The target was an AraC effector-binding domain-containing protein from Bacillaceae, possibly a single domain of it, and the binder was a 63-residue minibinder.

Target sequence: MDVKVEKRSKVILIGMEIKTYGIMKKDVPNSIPGLWEEFNKVSDQISNRVNEHEEYGLIEFPKGWQLGNRFHYTVAVAVSDTSEIPEGMVVKELPEQEYCIIRYQGEAKEIGKGFNYFYNEWLPKSDYQKSGAFECEYYGKGFKVDNPDSILEVHFPVTKK

Starting binder sequence: MFAYGRVYVLALRQIRKILAKYGVSKERIERVLEKHAFDYDLLARLYEASSAEEVREILREVD

The predicted pose of the binder on its target:
Amino acid sequence: MDVKVEKRSKVILIGMEIKTYGIMKKDVPNSIPGLWEEFNKVSDQISNRVNEHEEYGLIEFPKGWQLGNRFHYTVAVAVSDTSEIPEGMVVKELPEQEYCIIRYQGEAKEIGKGFNYFYNEWLPKSDYQKSGAFECEYYGKGFKVDNPDSILEVHFPVTKK
Amino acid sequence: MFAYGRVYVLALRQIRKILAKYGVSKERIERVLEKHAFDYDLLARLYEASSAEEVREILREVD
């Protein structure tokens, strides 16, 4: 695991949001892969992307969220402004603050390893606490679909205790 | 794109509780979850399991 804490500027995201259980509901299909597929068909409508090689999976937990409830998942890209918002898309913000950034090698299905490491190992031993009810999957130049040499990256809002 | 943040972490904790409730030894729980940490269909089945019989059937398939 490669771990660093960085203060980052505000990031404006445009993307497509769903409310979902992910994979934790027995007879309900995981709707997130379909969301990525739908977004990829229309993402070229976003003309003001900051970086064409970056995509985000934004995970948001409503106030009072507990396991078994739906969370919000947004497939999104970073943009320079919100002057044009394609139909069916929403605006999200990653606030300016410190983020714990965890990078590691593995296939996309292994993204859970980064979340486990953060919550079970890094955060409890650190001088930091979680500072927001959200976290991100980050897909940049090092990401490769279905490839064990892929670089996985996850972001967590943090602040010193 | 299968393990969604804190949901994955909490789901694994809950699965451990469910398996322990239905009499699975701690050693077997950890062996199964270490081997199958990214088998999300299996994890969803274990998470929703509601009887010792259902747990035994699922584990027989994978252990």

All structures and binding outcomes reported here were computed, not measured. In the starting model, the binder's N-terminal loop reached target W36, Y139 and F143. Binder helix 1 lay against a largely nonpolar surface that included target M24, F61, W65, L67, F71, F115 and Y119. Binder helix 3 and the loop before it met target residues I23, M24, K26, K109 and E110.

## Variant 1: E48->Q

With E48->Q, the binder was predicted to bind about as well as the starting design. Glutamine at this helix 3 position rested against target K26 as glutamate had, although the salt bridge from binder E54 to K26 disappeared. A negative charge at position 48 therefore seemed dispensable. The starting design remained the current lead.

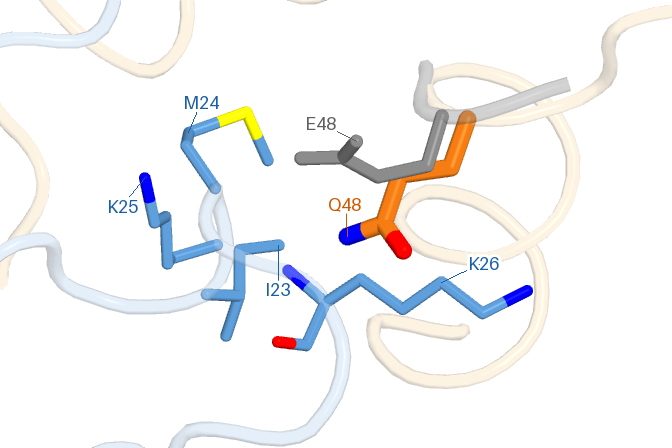
E48->Q is shown near target I23, M24, K25 and K26, with the old side chain in gray, the new one in orange and target residues in blue. Here and below, any dashes link polar atoms that lie close in one sampled model; only those that persist from model to model count as bonds in the text.

## Variant 2: R6->Q

The R6->Q variant was a better predicted binder than the current lead and took its place. Both residues, in helix 1, contacted target F61 and Y119 and made a backbone hydrogen bond to target E135. Elsewhere, binder M1 exchanged packing against target Y139 for a backbone hydrogen bond, and binder F38 reached target K113. A smaller, neutral residue may have let the binder settle better, but its own contacts did not explain the gain.

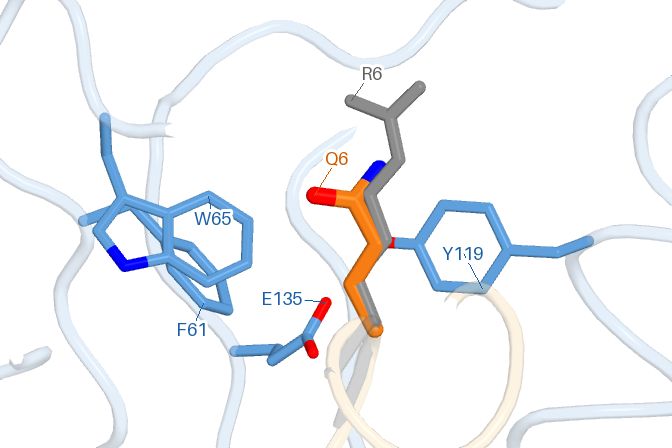
R6->Q is shown with target F61, W65, Y119 and E135.

## Variant 3: L12->N/R13->I

Predicted binding for L12->N/R13->I was much weaker than for the current lead, which was retained. In helix 1, L12 had only grazed target N116, whereas R13 had hydrogen-bonded to target N120. Neither new residue made a lasting contact, and binder Y4 lost target F71 and Y73. Isoleucine has no side-chain hydrogen-bond donor, a plausible cause, though the two replacements were not separated here.

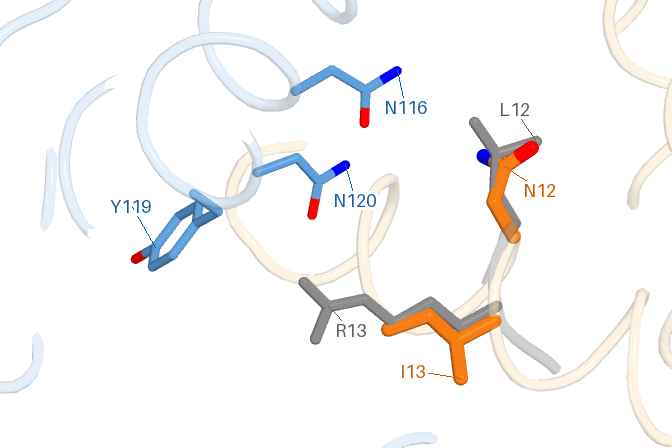
L12->N/R13->I is shown with target N116, Y119 and N120.

## Variant 4: A3->R/Y4->W/L10->F/A11->V

After A3->R/Y4->W/L10->F/A11->V, the binder was expected to hold the target far more loosely, and the variant was dropped. Previously, A3 had touched target I111, Y4 had hydrogen-bonded to target N30, L10 had met target W65 and L67, and A11 had met target M24. The new complex could not be modelled reliably. Every replacement added bulk, so crowding was possible, but none could be singled out.

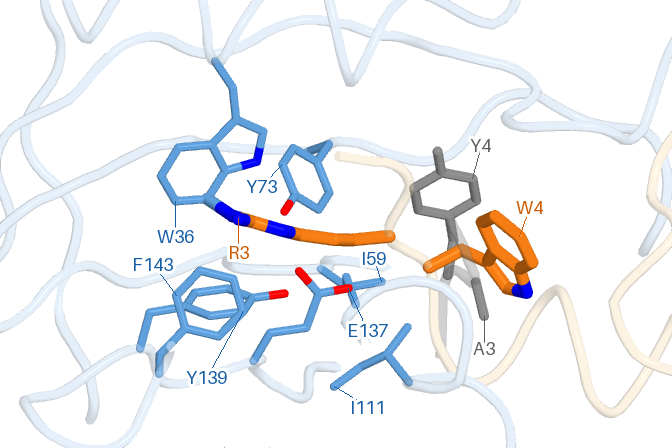
A3->R and Y4->W are shown with target W36, I59, Y73, I111, E137, Y139 and F143.

## Variant 5: A11->R

Introduced into the current lead, A11->R severely impaired predicted binding and was not kept. The helix 1 alanine had sat against target M24, and with arginine no dependable binding arrangement emerged. A long, charged side chain probably could not be accommodated beside this nonpolar residue.

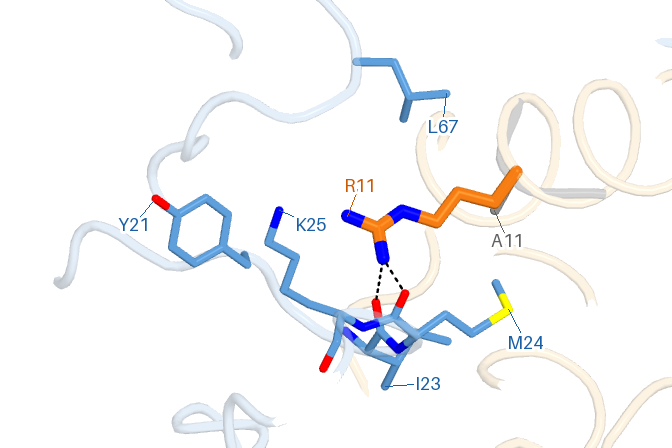
A11->R is shown with target Y21, I23, M24, K25 and L67.

## Variant 6: M1->A/A3->V/V9->A/F38->M

M1->A/A3->V/V9->A/F38->M greatly reduced computed affinity and was discarded. The binder's placement was too uncertain to assign new contacts. The replacements shortened M1 at target W36 and V9 at target F115, N116 and Y119, enlarged A3 at target I111, and removed the F38 ring from beside target K109, E110, G112 and K113. Lost packing in several places may have contributed.

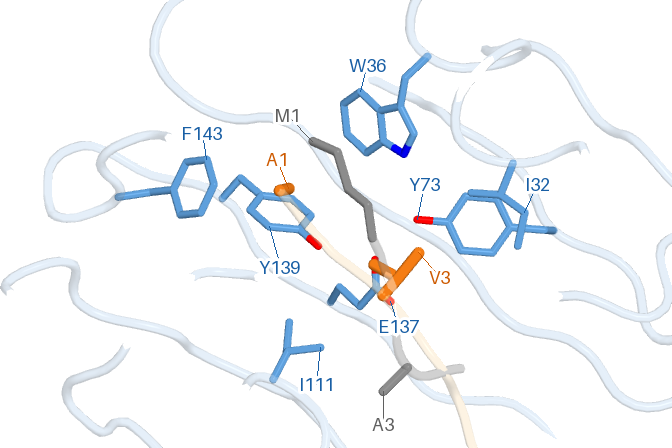
M1->A and A3->V are shown, with the variant laid onto the earlier design's pose, near target W36, Y73, I111, E137 and Y139.

## Variant 7: M1->W/A3->G/A11->V/A44->T

With M1->W/A3->G/A11->V/A44->T, the binder was predicted to bind far better, and this became the current lead. W1 kept methionine's contact with target W36, added packing against target A108, Y139, F143 and V145, and made backbone hydrogen bonds to target Y73 and E137 as well as Y139. Its broad ring appeared well suited to this aromatic pocket.

G3 gave up alanine's contact with target I111 for a backbone hydrogen bond to target E137, while V11 stayed against target M24. In helix 3, where alanine had only brushed target I23, T44 hydrogen-bonded to that residue's backbone and contacted target K26. Binder Y4 lost some packing. The gain could not be assigned to any single replacement.

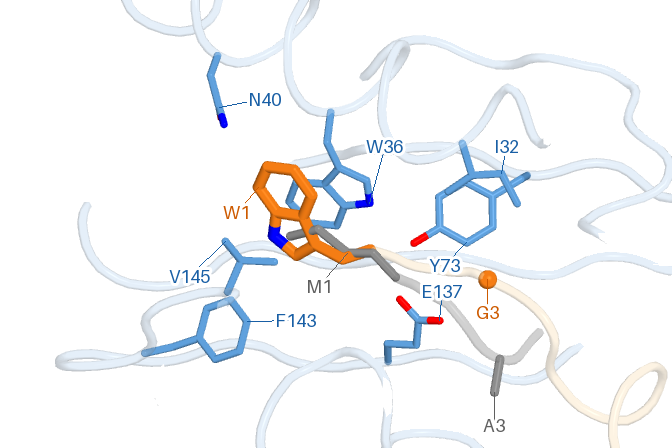
M1->W and A3->G are shown with target W36, Y73, E137, F143 and V145.

## Variant 8: V7->T/E48->R

The V7->T/E48->R variant was a much worse predicted binder than the current lead and was set aside. T7 kept valine's contacts with target M24, W65 and F71 but brought a hydroxyl into nonpolar surroundings. E48 had contacted target K26 and hydrogen-bonded to its backbone, whereas R48 only skimmed target M24. Either burial of the hydroxyl or repulsion between arginine and the target's lysines could have been responsible.

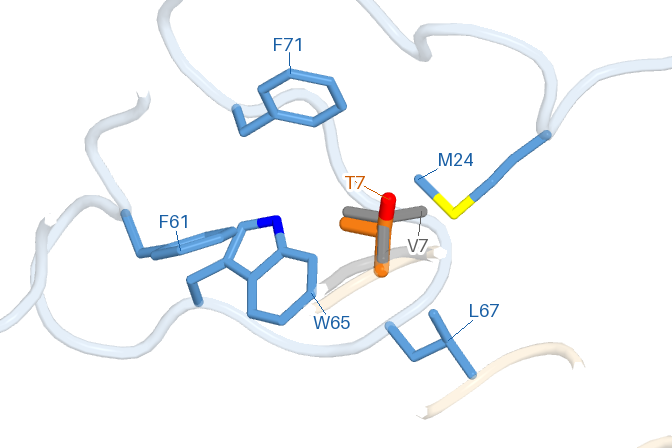
V7->T is shown with target M24, F61, W65, L67 and F71.

## Variant 9: F2->Y/R45->E

Predicted binding for F2->Y/R45->E was stronger than for the current lead, and both replacements were carried forward. Y2 retained target A108 and K109 but lost phenylalanine's contact with target P33 and its backbone hydrogen bond to target N30. In helix 3, R45 had made no lasting contact, while E45 lightly touched target K26; binder E48 also gained target K25. The contacts offered little explanation, although a negative charge may have better suited these lysines.

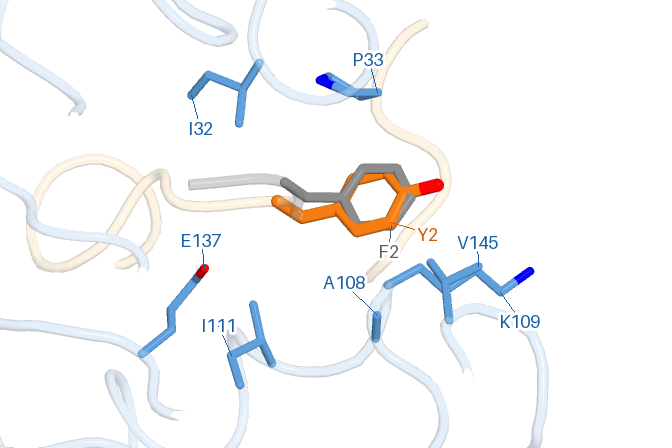
F2->Y is shown with target I32, P33, A108, K109 and I111.

## Variant 10: W1->Y/V9->A/V11->T/L12->M

After W1->Y/V9->A/V11->T/L12->M, the binder was expected to hold on far less tightly, so the current lead stood. Y1 lost tryptophan's contacts with target P33 and E37 and the backbone hydrogen bond to target Y73. A9 kept target Y119 but no longer reached F115 or N116. T11 met target M24 where valine had met I23, and M12 remained marginal at target N116. The smaller side chains at positions 1 and 9 may have left gaps.

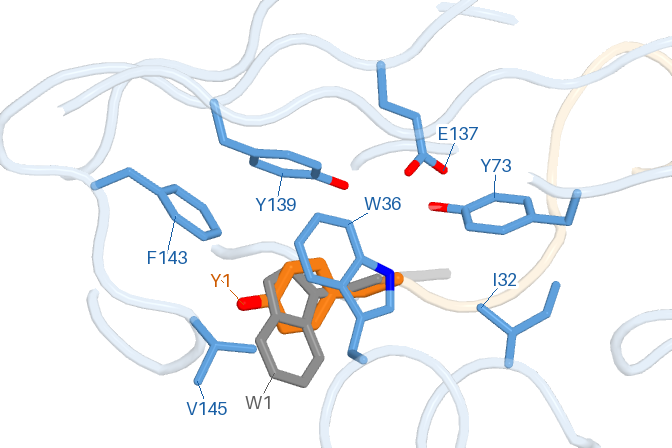
W1->Y is shown with target W36, Y73, E137, Y139, F143 and V145.

## Variant 11: Q6->H/V7->A/Q14->N/E45->I

Placed in the current lead, Q6->H/V7->A/Q14->N/E45->I sharply impaired predicted binding and was rejected. H6 reproduced glutamine's contacts, N14 stayed peripheral at target L67, and I45 lost glutamate's slight contact with target K26. The clearest change was at A7, which kept target W65 but lost M24 and F71, suggesting that alanine underfilled this hydrophobic patch.

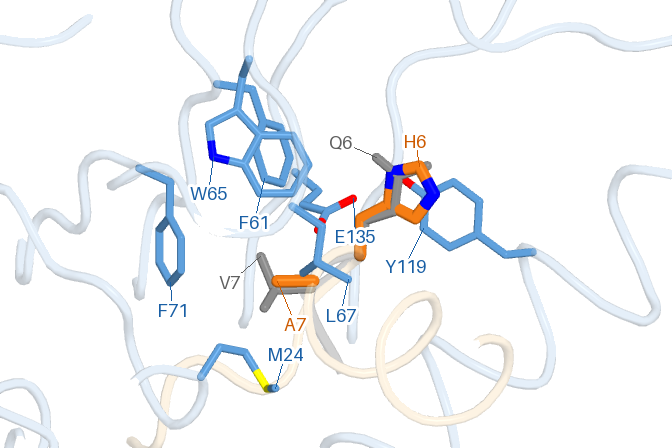
Q6->H and V7->A are shown with target M24, F61, W65, F71, Y119 and E135.

## Variant 12: W1->Y/V11->M/R13->W/T44->W

W1->Y/V11->M/R13->W/T44->W markedly lowered computed affinity and was not adopted. Y1 kept the backbone hydrogen bonds but lost packing against target P33, E37, Y139 and F143. M11 shifted from target I23 to M24, as did the packing of W44, which still hydrogen-bonded to the I23 backbone. W13 lost arginine's hydrogen bond to target N120, and binder Y4 and Y40 lost theirs to target N30 and K109. The losses were too widespread to suggest one cause.

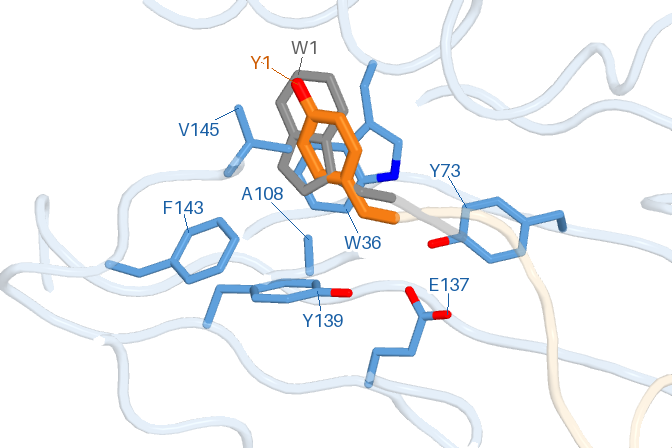
W1->Y is shown with target W36, Y73, A108, Y139, F143 and V145.

## Variant 13: R13->L

With R13->L alone, the binder was predicted to bind far worse, and arginine was retained. Leucine lost the hydrogen bond to target N120 and made no lasting contact in its place; binder T44 also lost packing against target I23. This isolated replacement suggested that the polar reach of R13 mattered, consistent with variants 3 and 12.

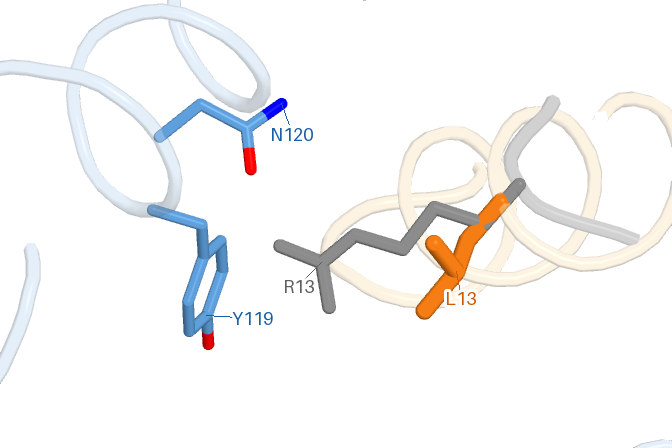
R13->L is shown with target Y119 and N120.

## Variant 14: V7->Y/Y47->F

The V7->Y/Y47->F variant was a far poorer predicted binder than the current lead and was not pursued. Y7 added target L67 and G68 to valine's contacts, while F47 in helix 3 kept target L67 but lost M24. Binder V11 and T44 both lost packing against target I23. The larger ring at position 7 may have displaced neighboring contacts, though removal of the Y47 hydroxyl could also have counted.

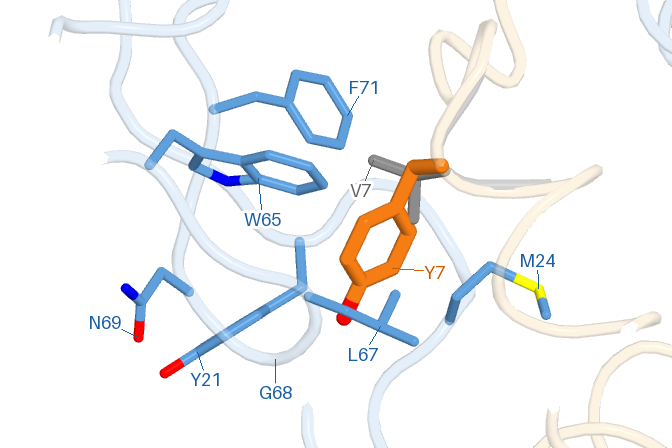
V7->Y is shown with target M24, W65, L67, G68 and F71.

## Variant 15: G5->R/F38->K

Predicted binding for G5->R/F38->K was far weaker, leaving the current lead in place. No trustworthy complex was obtained. G5, in the N-terminal loop, had lain close to target I59, F115 and E135, where arginine may have lacked room. Lysine at position 38 would have put a positive charge where phenylalanine had contacted target K109, E110 and K113.

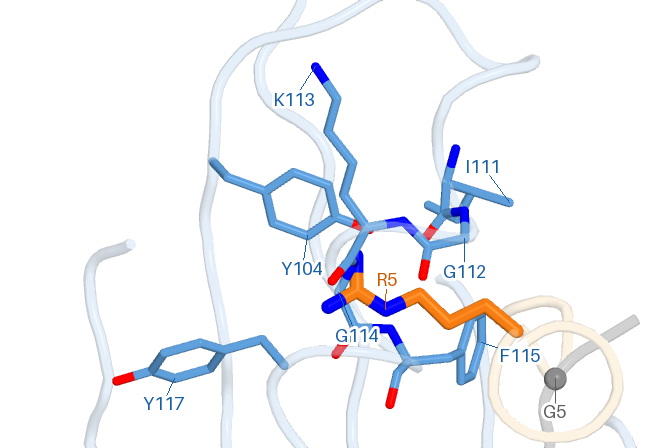
G5->R is shown, with the variant laid onto the earlier design's pose, near target Y104, I111, G112, F115 and Y117.

## Variant 16: V11->I/R13->F

After V11->I/R13->F, the binder was expected to grip the target much more loosely, and the current lead was kept. I11 contacted target M24 instead of I23, binder T44 lost target K25, and F13 made no lasting contact. Loss of the hydrogen bond to target N120 was again the likely cause, leaving the effect of isoleucine unresolved.

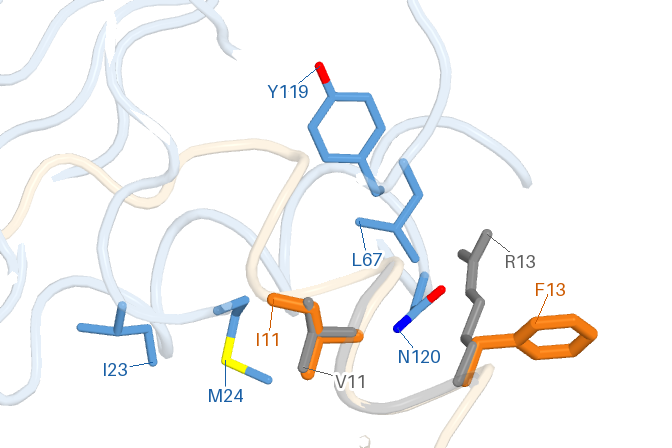
V11->I/R13->F is shown with target I23, M24, L67, Y119 and N120.

## Final design and target preferences

The best design was variant 9, carrying M1->W/F2->Y/A3->G/R6->Q/A11->V/A44->T/R45->E. It had a confidently modelled interface and was predicted to bind far better than the starting design.

Final binder sequence: WYGYGQVYVLVLRQIRKILAKYGVSKERIERVLEKHAFDYDLLTELYEASSAEEVREILREVD

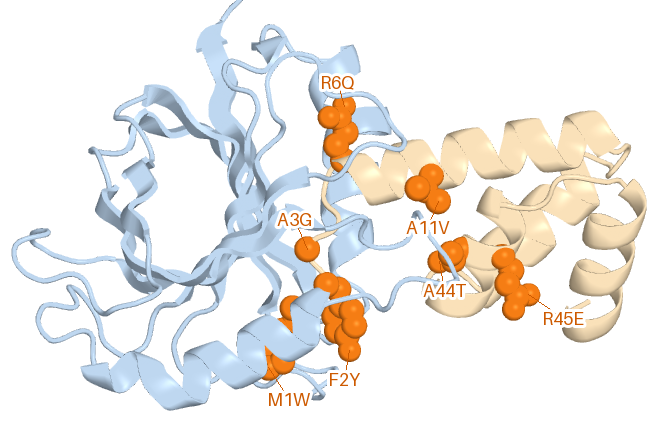
The final complex is shown with the target in pale blue, the binder in pale orange and side chains that differ from the start as orange spheres.

The predictions favored an N-terminal loop with tryptophan at binder position 1, against target W36, Y139, F143 and V145, and glycine at positions 3 and 5. Along helix 1, they favored glutamine over arginine at position 6, compact hydrophobic residues at 7, 9 and 11, and arginine at 13 to reach target N120. Binder Y4, L10, F38 and Y47 supplied further packing, while T44 and the acidic residues at 45, 48 and 54 faced the target's I23 to K26 loop.

The clearest replacements to avoid, each tested alone, were arginine at position 11 and leucine at 13; other hydrophobic residues at 13 also accompanied large predicted losses. Evidence from combined replacements further argued against smaller residues at 1 and 9, polar, smaller or bulkier residues at 7, and positive charge at 5, 38 or 48.